# Editing an antibody Fv against a plant SPT4 homolog

One aspartate on a target helix met two arginines and a tyrosine in the starting model, drawing in both antibody chains. It belonged to a largely acidic patch on a flowering-plant homolog of transcription elongation factor SPT4. All structures and binding effects here came from computer prediction, not from experiments.

Target: MGSSAPPAQIPTSFGHELRACLRCRLVKTYDQFRENGCENCPFFKMDEDPERIVDCTTPNFNGIISVMDPTRSWAARWLRIGKFVPGVYTLAVSEALPDDLQALCEEERVQYAPPKRV

Starting Fv: VH: EVQLVESGGGVVQPGGSLRLSCAASGFTFSDYRMHWVRQAPGKGLEWVSVISKRGDLIYYADSVKGRFSISRDDSKNSLYLQMNSLRTEDTALYYCAKELFIFDYETGIGSSILLVWGQGTTVTVSS VL: QSVLTQPPSASGTPGQRVTISCSGSSSIIGNNYINWYQQLPGTAPKLLIYSNNNRPSGVPDRFSGSKSGTSASLAISGLQSEDEADYYCAAFNRRLRDVFGGGTKLTVL

Co-folded model of the target and the binder:
């Protein structure tokens, strides 16, 4: 079960430095993305290449929720994060992942769904 | 002294191919994203392509996507642009450029800055 | 055409103040930093202003930049003959990558 996976870093502050991953909607600070990248998306290599943080994450997100057991959370299932690690997630992002990074997701055989308009 | 020197330009017919090189010196080449930018005669600057530090993430302008291929060889401190299916509108002076990336913690805005440019190499596509 | 719009030309006399505008959509200018490049005749472009209003080392303080809403401006005070060049605004956009304005040819009369 995915509930045995180690949790993502939890944001140490909730100010202007928060960003949401454009693929999995994990919310962390810029520095946390620099430290460990996105725990659900290691293929983005944000911890190796800081400019990828800007490409793969957005400060423009709406709402947050803490999900400690995503495999058993109805909110996590509706947000399509049930297979992701425990962590803090945004309810919505308003920007799509760039086309070349969507292609990277296809090469890595991972799911990507563009943002919902709701 | 940081330097970028382009080479490999020339005259080719439409539909032909050409490979540009950019030799880098004076910095740790593997630490930087690298760009190609072109300038048609009497025209403005047009961004062409960028390659990530590791070479695994690449972006192209729509005008060249599918025809051009950027690559790098860190052991030779060199950046390349393979240009296929060339058209007359690809005629330009081609520059390579070294990126400086800056992130502003106050605004969350990242900035891609083309800090160092070469002198360019000329590509002419004509019958 | 370029998604960043500049006037194709500008002019002034020595000692004058000249501004060069750069406009675009809110998704390009409003959400991004604007850089400026100077291209002297027959040479490669050179960074002049970065992140809206910062001068790199070696750029005289008579060059300044600003951004307001969907418009950015490069200002040159105390205009000198060596300022005769082409000037380009530029922005990074996650989807379009590095976007340049069409350029402005500055003539010093």
């Amino acid at each position: 079960m995915g509930s045995s996976a180690p949790p993502a870093q939890i944001p140490t502050s909730f100010g202007h430095e928060l960003r949401a991953c454009l693929r999995c909607r994990l919310v962390k600070t810029y520095d946390q993305f620099r430290e460990n990248g996105c725990e659900n998306c290691p293929f983005f290599k944000m911890d190796e290449d800081p400019e990828r943080i800007v490409d793969c994450t957005t400060p423009n997100f709406n709402g947050i929720i803490s999900v400690m057991d995503p495999t058993r959370s109805w909110a996590a299932r509706w947000l399509r994060i049930g297979k992701f690690v425990p962590g803090v997630y945004t309810l919505a992002v308003s920007e799509a992942l760039p086309d070349d990074l969507q292609a990277l997701c296809e090469e890595e055989r991972v799911q990507y769904a563009p943002p919902k308009r709701v | 002294e940081v330097q970028l020197v382009e080479s490999g330009g020339g005259v080719v017919q439409p539909g032909g191919s050409l490979r540009l090189s950019c030799a880098a010196s004076g910095f740790t080449f593997s630490d930087y994203r690298m760009h190609w930018v072109r300038q048609a005669p009497g025209k403005g600057l047009e961004w062409v392509s960028v390659i990530s530090k590791r070479g695994d993430l690449i972006y192209y302008a729509d005008s060249v996507k599918g025809r051009f291929s950027i690559s790098r060889d860190d052991s030779k401190n060199s950046l390349y642009l393979q240009m296929n299916s060339l058209r007359t509108e690809d005629t330009a002076l081609y520059y390579c450029a070294k990126e400086l990336f800056i992130f502003d913690y106050e605004t969350g805005i990242g900035s891609s800055i083309l800090l160092v440019w070469g002198q360019g190499t000329t590509v002419t596509v004509s019958s | 055409q370029s998604v960043l719009t500049q006037p194709p030309s500008a002019s002034g006399t020595p000692g004058q103040r000249v501004t060069i505008s750069c406009s675009g959509s809110s998704s390009i200018i409003g959400n991004n930093y604007i850089n400026w490049y100077q291209q002297l005749p027959g040479t490669a472009p050179k960074l002049l202003i970065y992140s809206n209003n910062n001068r790199p080392s070696g750029v005289p303080d008579r060059f300044s930049g600003s951004k307001s809403g969907t418009s950015a401006s490069l200002a040159i005070s105390g205009l000198q003959s060596e300022d005769e060049a082409d000037y380009y605004c530029a922005a990074f956009n996650r989807r379009l990558r590095d976007v340049f304005g069409g350029g402005t040819k500055l003539t010093v009369l």

Numbering is sequential along each chain. The aspartate was target D55, and its partners were heavy R33, heavy Y59 and light R97. Heavy CDR-H2 lay along target E48 to R52, while CDR-H3 reached target R19, Y30, D31 and V54.

## Heavy R33N/Y59K with light R94K/R95I

With these four edits, the running best was predicted to remain by far the better binder. Heavy R33 (CDR-H1) had formed a salt bridge with target D55, and heavy Y59 (CDR-H2) a hydrogen bond. In CDR-L3, light R94 had bonded to the target backbone and paired with E95, while light R95 had no steady partner. The candidate could not be placed reliably, perhaps because so much support around D55 changed at once.

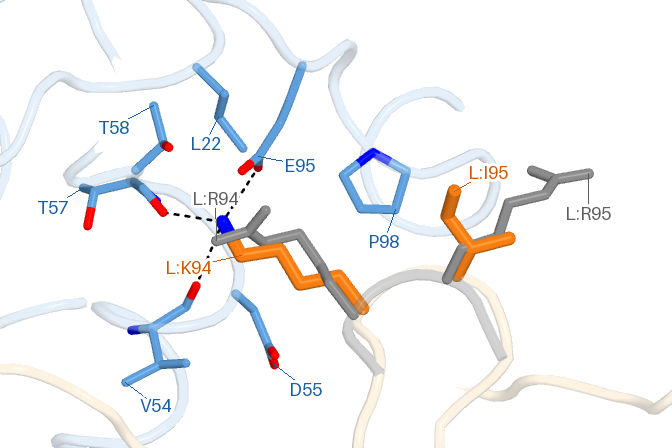
Light R94K/R95I near target V54, D55, T57 and E95, with old side chains gray, new ones orange and target residues blue. Only one of the repeated predictions is pictured each time, with dashes for its possible hydrogen bonds; some don't hold up in repeat predictions, and the text doesn't count them.

## Heavy F103Y

The model gave heavy F103Y improved binding. This CDR-H3 phenylalanine had rested against target R19, Y30 and V54, and tyrosine kept the last two. Tyrosine preserves the ring and adds a hydroxyl, but no new hydrogen bond appeared, and heavy R54 now sat near the like-charged target R52. The contacts did not explain the gain. The edit was carried forward.

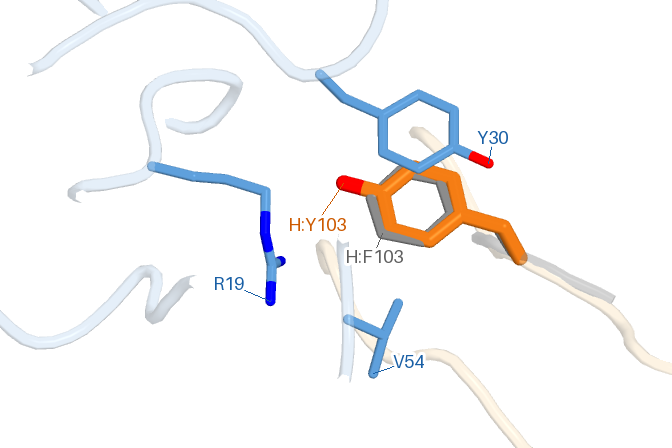
Heavy F103Y beside target R19, Y30 and V54.

## Heavy Y103V/G108M/G110M with light R94Y

In the modelled complex, this candidate bound far less favorably than the running best and had no dependable pose. Valine removed the ring lying against target Y30 and V54. Methionines replaced two CDR-H3 glycines, of which heavy G108 had bonded to target R19 through its backbone. Light R94 had by then only grazed target D55. Lost packing or a crowded loop could have been responsible.

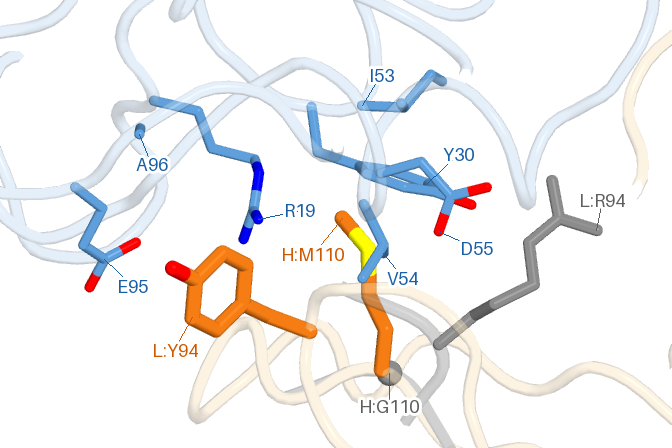
Light R94Y and heavy G110M, overlaid on the earlier pose, near target R19, V54, D55 and E95.

## Heavy R33K/R54H/F101H/Y105W

With these edits included, the binder was expected to fall far short of the running best. Heavy R33 and R54 had formed salt bridges with target D55, E48 and D49. Heavy F101 had covered target P50, E51 and V54, and heavy Y105 had bonded to target D31. Lysine keeps the charge with a shorter reach, while histidine is mostly neutral. Without a trustworthy pose, no single edit could be blamed.

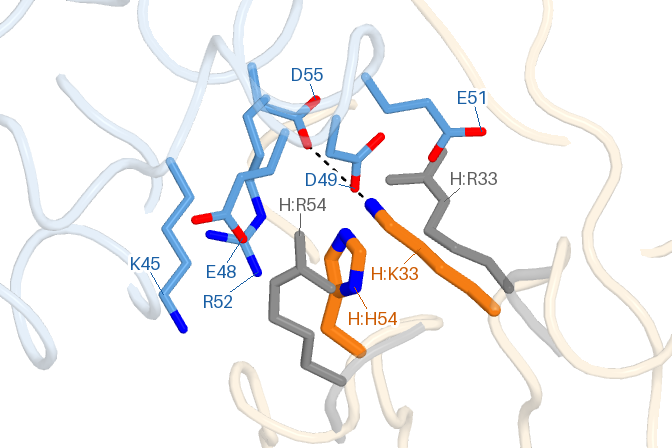
Heavy R33K/R54H near target E48, D49, E51 and D55.

## Heavy Y105F

The computed verdict on heavy Y105F was sharply reduced binding. This CDR-H3 tyrosine had leaned on target Y30 and D31 and hydrogen-bonded to D31. Phenylalanine kept only the Y30 contact. Since the two side chains differ by just a hydroxyl, the bond to the aspartate probably mattered a great deal.

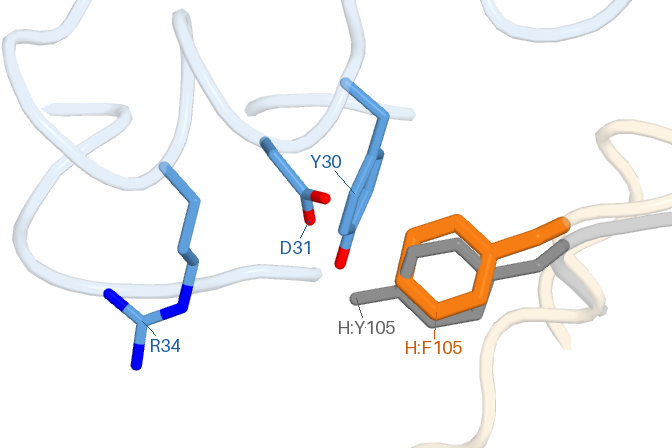
Heavy Y105F beside target Y30, D31 and R34.

## Heavy L57V/Y103K/E106A/G110Y

This set was predicted to leave the running best well ahead, and its placement was uncertain. Heavy L57 had touched target R52 and L101, whereas heavy E106 and G110 had only brushed target H16 and V54. Lysine at heavy 103 put a flexible, charged chain where a ring had met target Y30 and V54, one plausible cause among several.

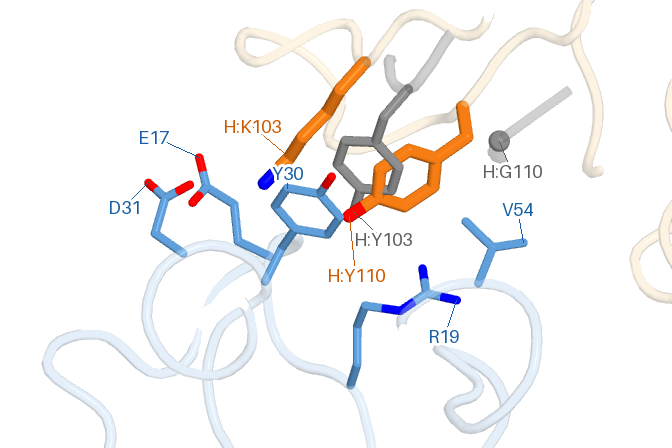
Heavy Y103K/G110Y near target R19, Y30 and V54.

## Heavy L57Y

Model output for heavy L57Y showed essentially unaltered binding. The tyrosine in CDR-H2 still lay against target R52 but lost L101. Neighboring heavy D56 gave up its salt bridge to target R52 and approached the acidic E48 and D49, while heavy R54 escaped its like-charge contact with target R52. These shifts may have offset each other. Leucine stayed.

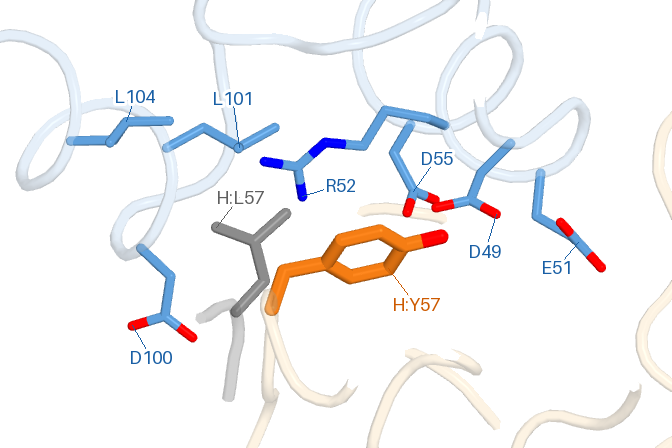
Heavy L57Y near target R52, D55 and L101.

## Heavy R33G/G108S/G110R with light N93T

This variant was modelled as binding much less favorably than the running best, with no convincing docked position. Glycine removed the heavy R33 side chain that had engaged target E51 and D55, and two CDR-H3 glycines gained side chains. Light N93 had made no lasting contact. Losing a positive charge facing two acids was a likely contributor, though it was not isolated.

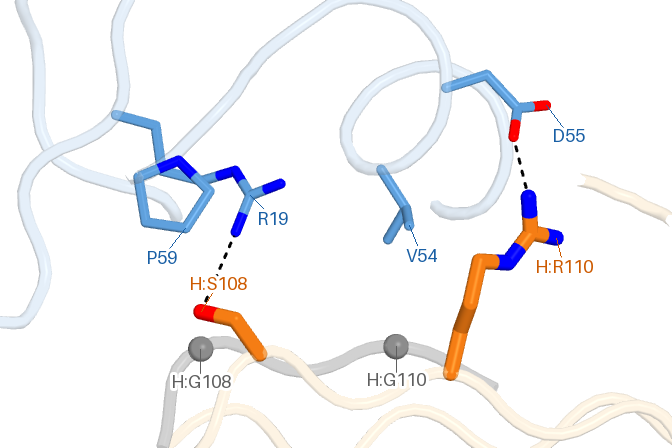
Heavy G108S/G110R near target R19, V54 and P59.

## Heavy G108Q

Carrying heavy G108Q, the binder was expected to track the running best closely. Glutamine kept the backbone bond to target R19, added hydrogen bonds to R19 and the H16 backbone, and touched P59. Elsewhere, heavy R33 lost its salt bridge to target D55, and heavy R54 shed its like-charge contacts. The position evidently had room, but the extra contacts brought no net gain, so glycine stayed.

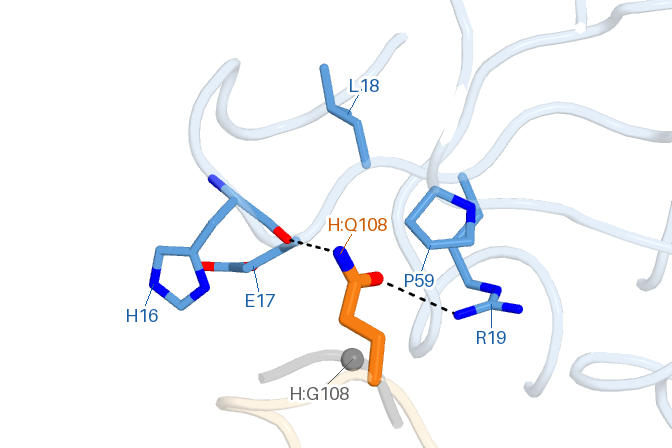
Heavy G108Q beside target H16, R19 and P59.

## Heavy F101E

The prediction for heavy F101E was a steep drop in binding, with no reliable pose. This CDR-H3 ring had covered target P50, E51 and V54. Glutamate probably failed twice over, giving up nonpolar packing and bringing a negative charge next to target E51.

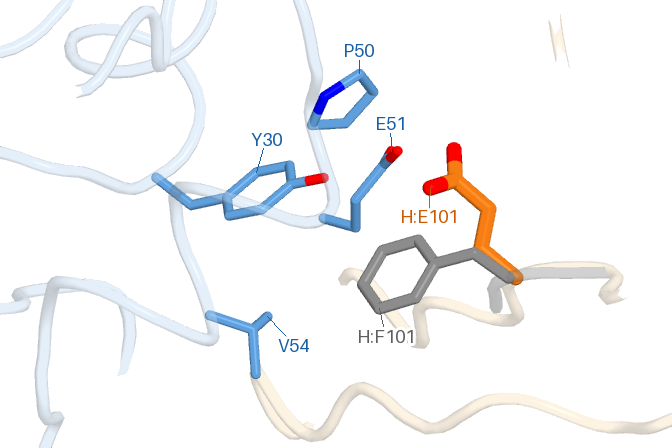
Heavy F101E, overlaid on the earlier pose, near target P50, E51 and V54.

## Heavy R33A/S52R/D56E/Y103N

With these edits, the running best was again predicted to be much the stronger binder. Alanine removed the charge facing target D55, and asparagine removed the ring against target Y30. Heavy S52R put a positive charge near target R52, whose salt-bridge partner, heavy D56, was lengthened. The model could not settle on a pose, so these possible costs remained inseparable.

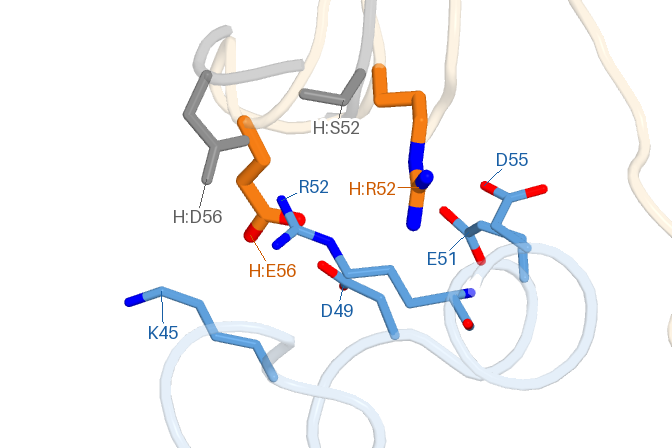
Heavy S52R/D56E, overlaid on the earlier pose, near target D49, E51 and R52.

## Heavy K53H/Y59L/Y103R/Y105S

The model returned severely impaired binding for this candidate, and no firm placement. Heavy K53 had paired with target E51, and heavy Y59 had rested on target D100. Both CDR-H3 tyrosines against target Y30 also went. Serine at heavy 105 retains a hydroxyl but is probably too short to reach target D31 as tyrosine did.

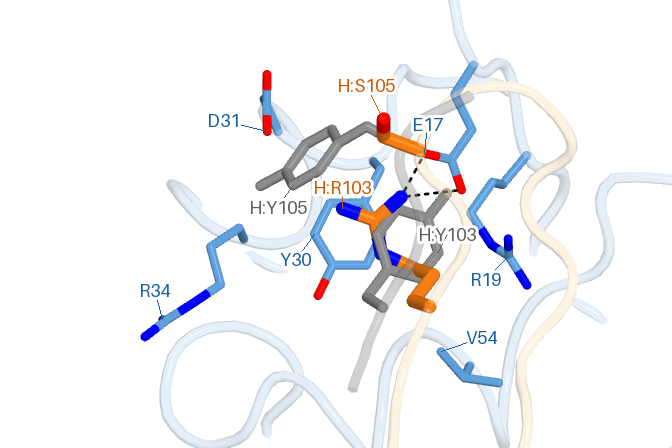
Heavy Y103R/Y105S near target Y30, D31 and V54.

## Heavy Y103M

In the computed complex, heavy Y103M bound far less favorably than the running best and could not be positioned with confidence. Methionine is nonpolar and sizeable, but flexible. Since phenylalanine and tyrosine had both fitted here, the surface at target Y30 and V54 seemed to favor a flat aromatic ring.

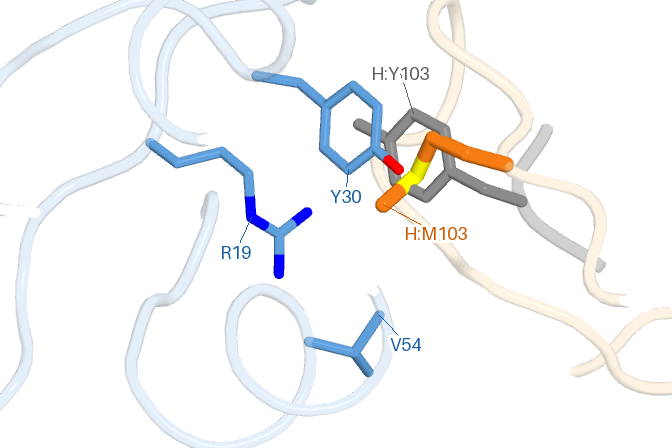
Heavy Y103M beside target R19, Y30 and V54.

## Heavy E99H/G108Q/I109R/L115D

With these four CDR-H3 edits, the binder was predicted to outbind the running best. Heavy E99 had lacked a steady partner, whereas histidine touched and hydrogen-bonded to target E51. Heavy Q108 lay against target E17 and P59 and kept the backbone bond to R19. Heavy 109 and 115 made no steady contact before or after.

Heavy R33 gained a salt bridge to target D49, though it also neared target R52. Heavy K53 traded its bridge to target E51 for a bond to the E48 backbone, and heavy R54 lost its bridge to target D49. Removing an acid near the acidic patch may have helped, but E99H was never tried alone, and G108Q alone had been neutral. All four edits were carried forward.

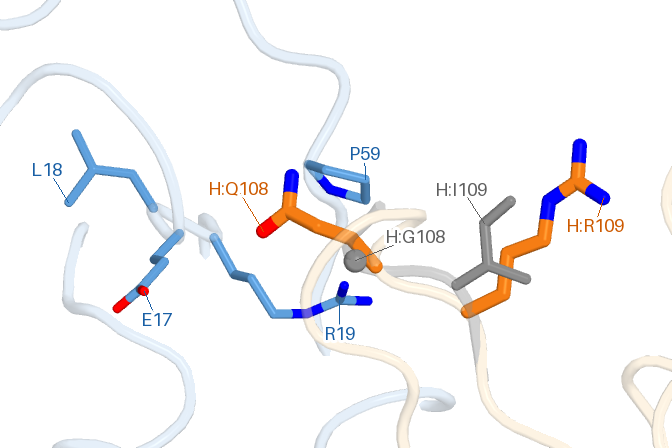
Heavy G108Q/I109R near target E17, R19 and P59.

## Heavy R54D/Y103I/Y105F with light R94K

The modelled verdict on this set was greatly reduced binding, with an unresolved pose. Aspartate reversed the charge that had paired with target E48. Isoleucine replaced heavy Y103, which now also hydrogen-bonded to target R19, and heavy Y105F had already been costly alone. Light R94 had engaged target E95, P98 and the D55 backbone, which lysine might not span.

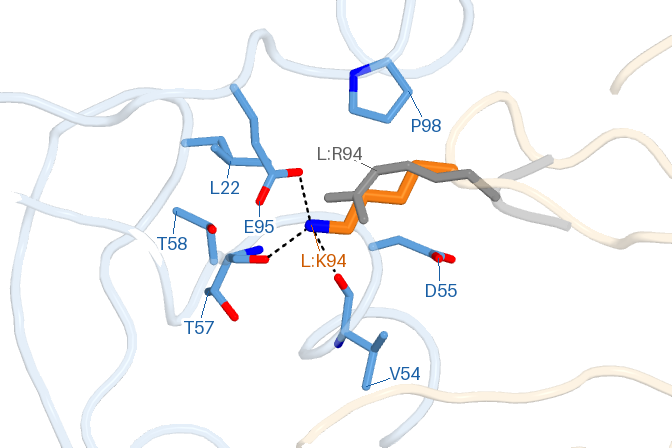
Light R94K near target D55, E95 and P98.

## Heavy L57P/Y103R/S112H with light R94F

These edits were predicted to leave the running best far superior, and they produced no credible pose. Proline at heavy 57 could have distorted CDR-H2 beside target R52, and arginine at heavy 103 faced the like-charged target R19. Heavy S112 had hydrogen-bonded to target E51, and phenylalanine could not replace the salt bridge from light R94 to target E95.

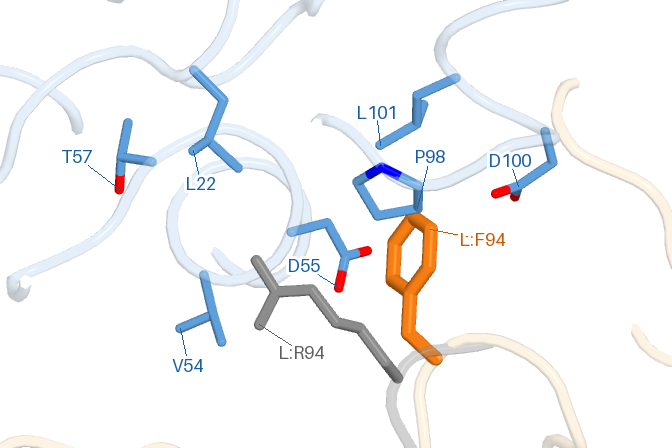
Light R94F, overlaid on the earlier pose, near target D55, T57 and P98.

## The final design and what the target wants

The best design carried heavy E99H/F103Y/G108Q/I109R/L115D. It was predicted to bind far better than the start, with moderate confidence in its interface.

Final Fv: VH: EVQLVESGGGVVQPGGSLRLSCAASGFTFSDYRMHWVRQAPGKGLEWVSVISKRGDLIYYADSVKGRFSISRDDSKNSLYLQMNSLRTEDTALYYCAKHLFIYDYETQRGSSILDVWGQGTTVTVSS VL: QSVLTQPPSASGTPGQRVTISCSGSSSIIGNNYINWYQQLPGTAPKLLIYSNNNRPSGVPDRFSGSKSGTSASLAISGLQSEDEADYYCAAFNRRLRDVFGGGTKLTVL

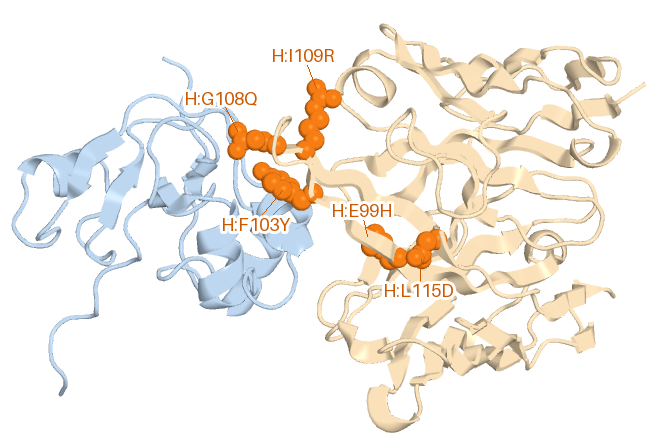
The final complex, with the target pale blue, the binder pale orange and changed side chains as orange spheres.

The predictions favored three aromatic residues in heavy CDR-H3: phenylalanine at 101 over target P50, E51 and V54, tyrosine at 103 against Y30 and V54, and tyrosine at 105 with its hydroxyl on D31. Single edits supported each, and argued against an acid at 101, methionine at 103 or losing the hydroxyl at 105.

Around the acidic patch, the models favored positive or hydrogen-bonding side chains. Heavy R33 paired with target D49, E51 and D55, heavy R54 with E48, and light R94 with E95, while heavy H99 and S112 bonded to E51. That evidence was weaker, since these positions only changed in groups. Heavy 57 tolerated tyrosine and heavy 108 tolerated glutamine, neither with a gain of its own. The predictions favored keeping the rings and charge pairs, and avoiding edits that strip several at once.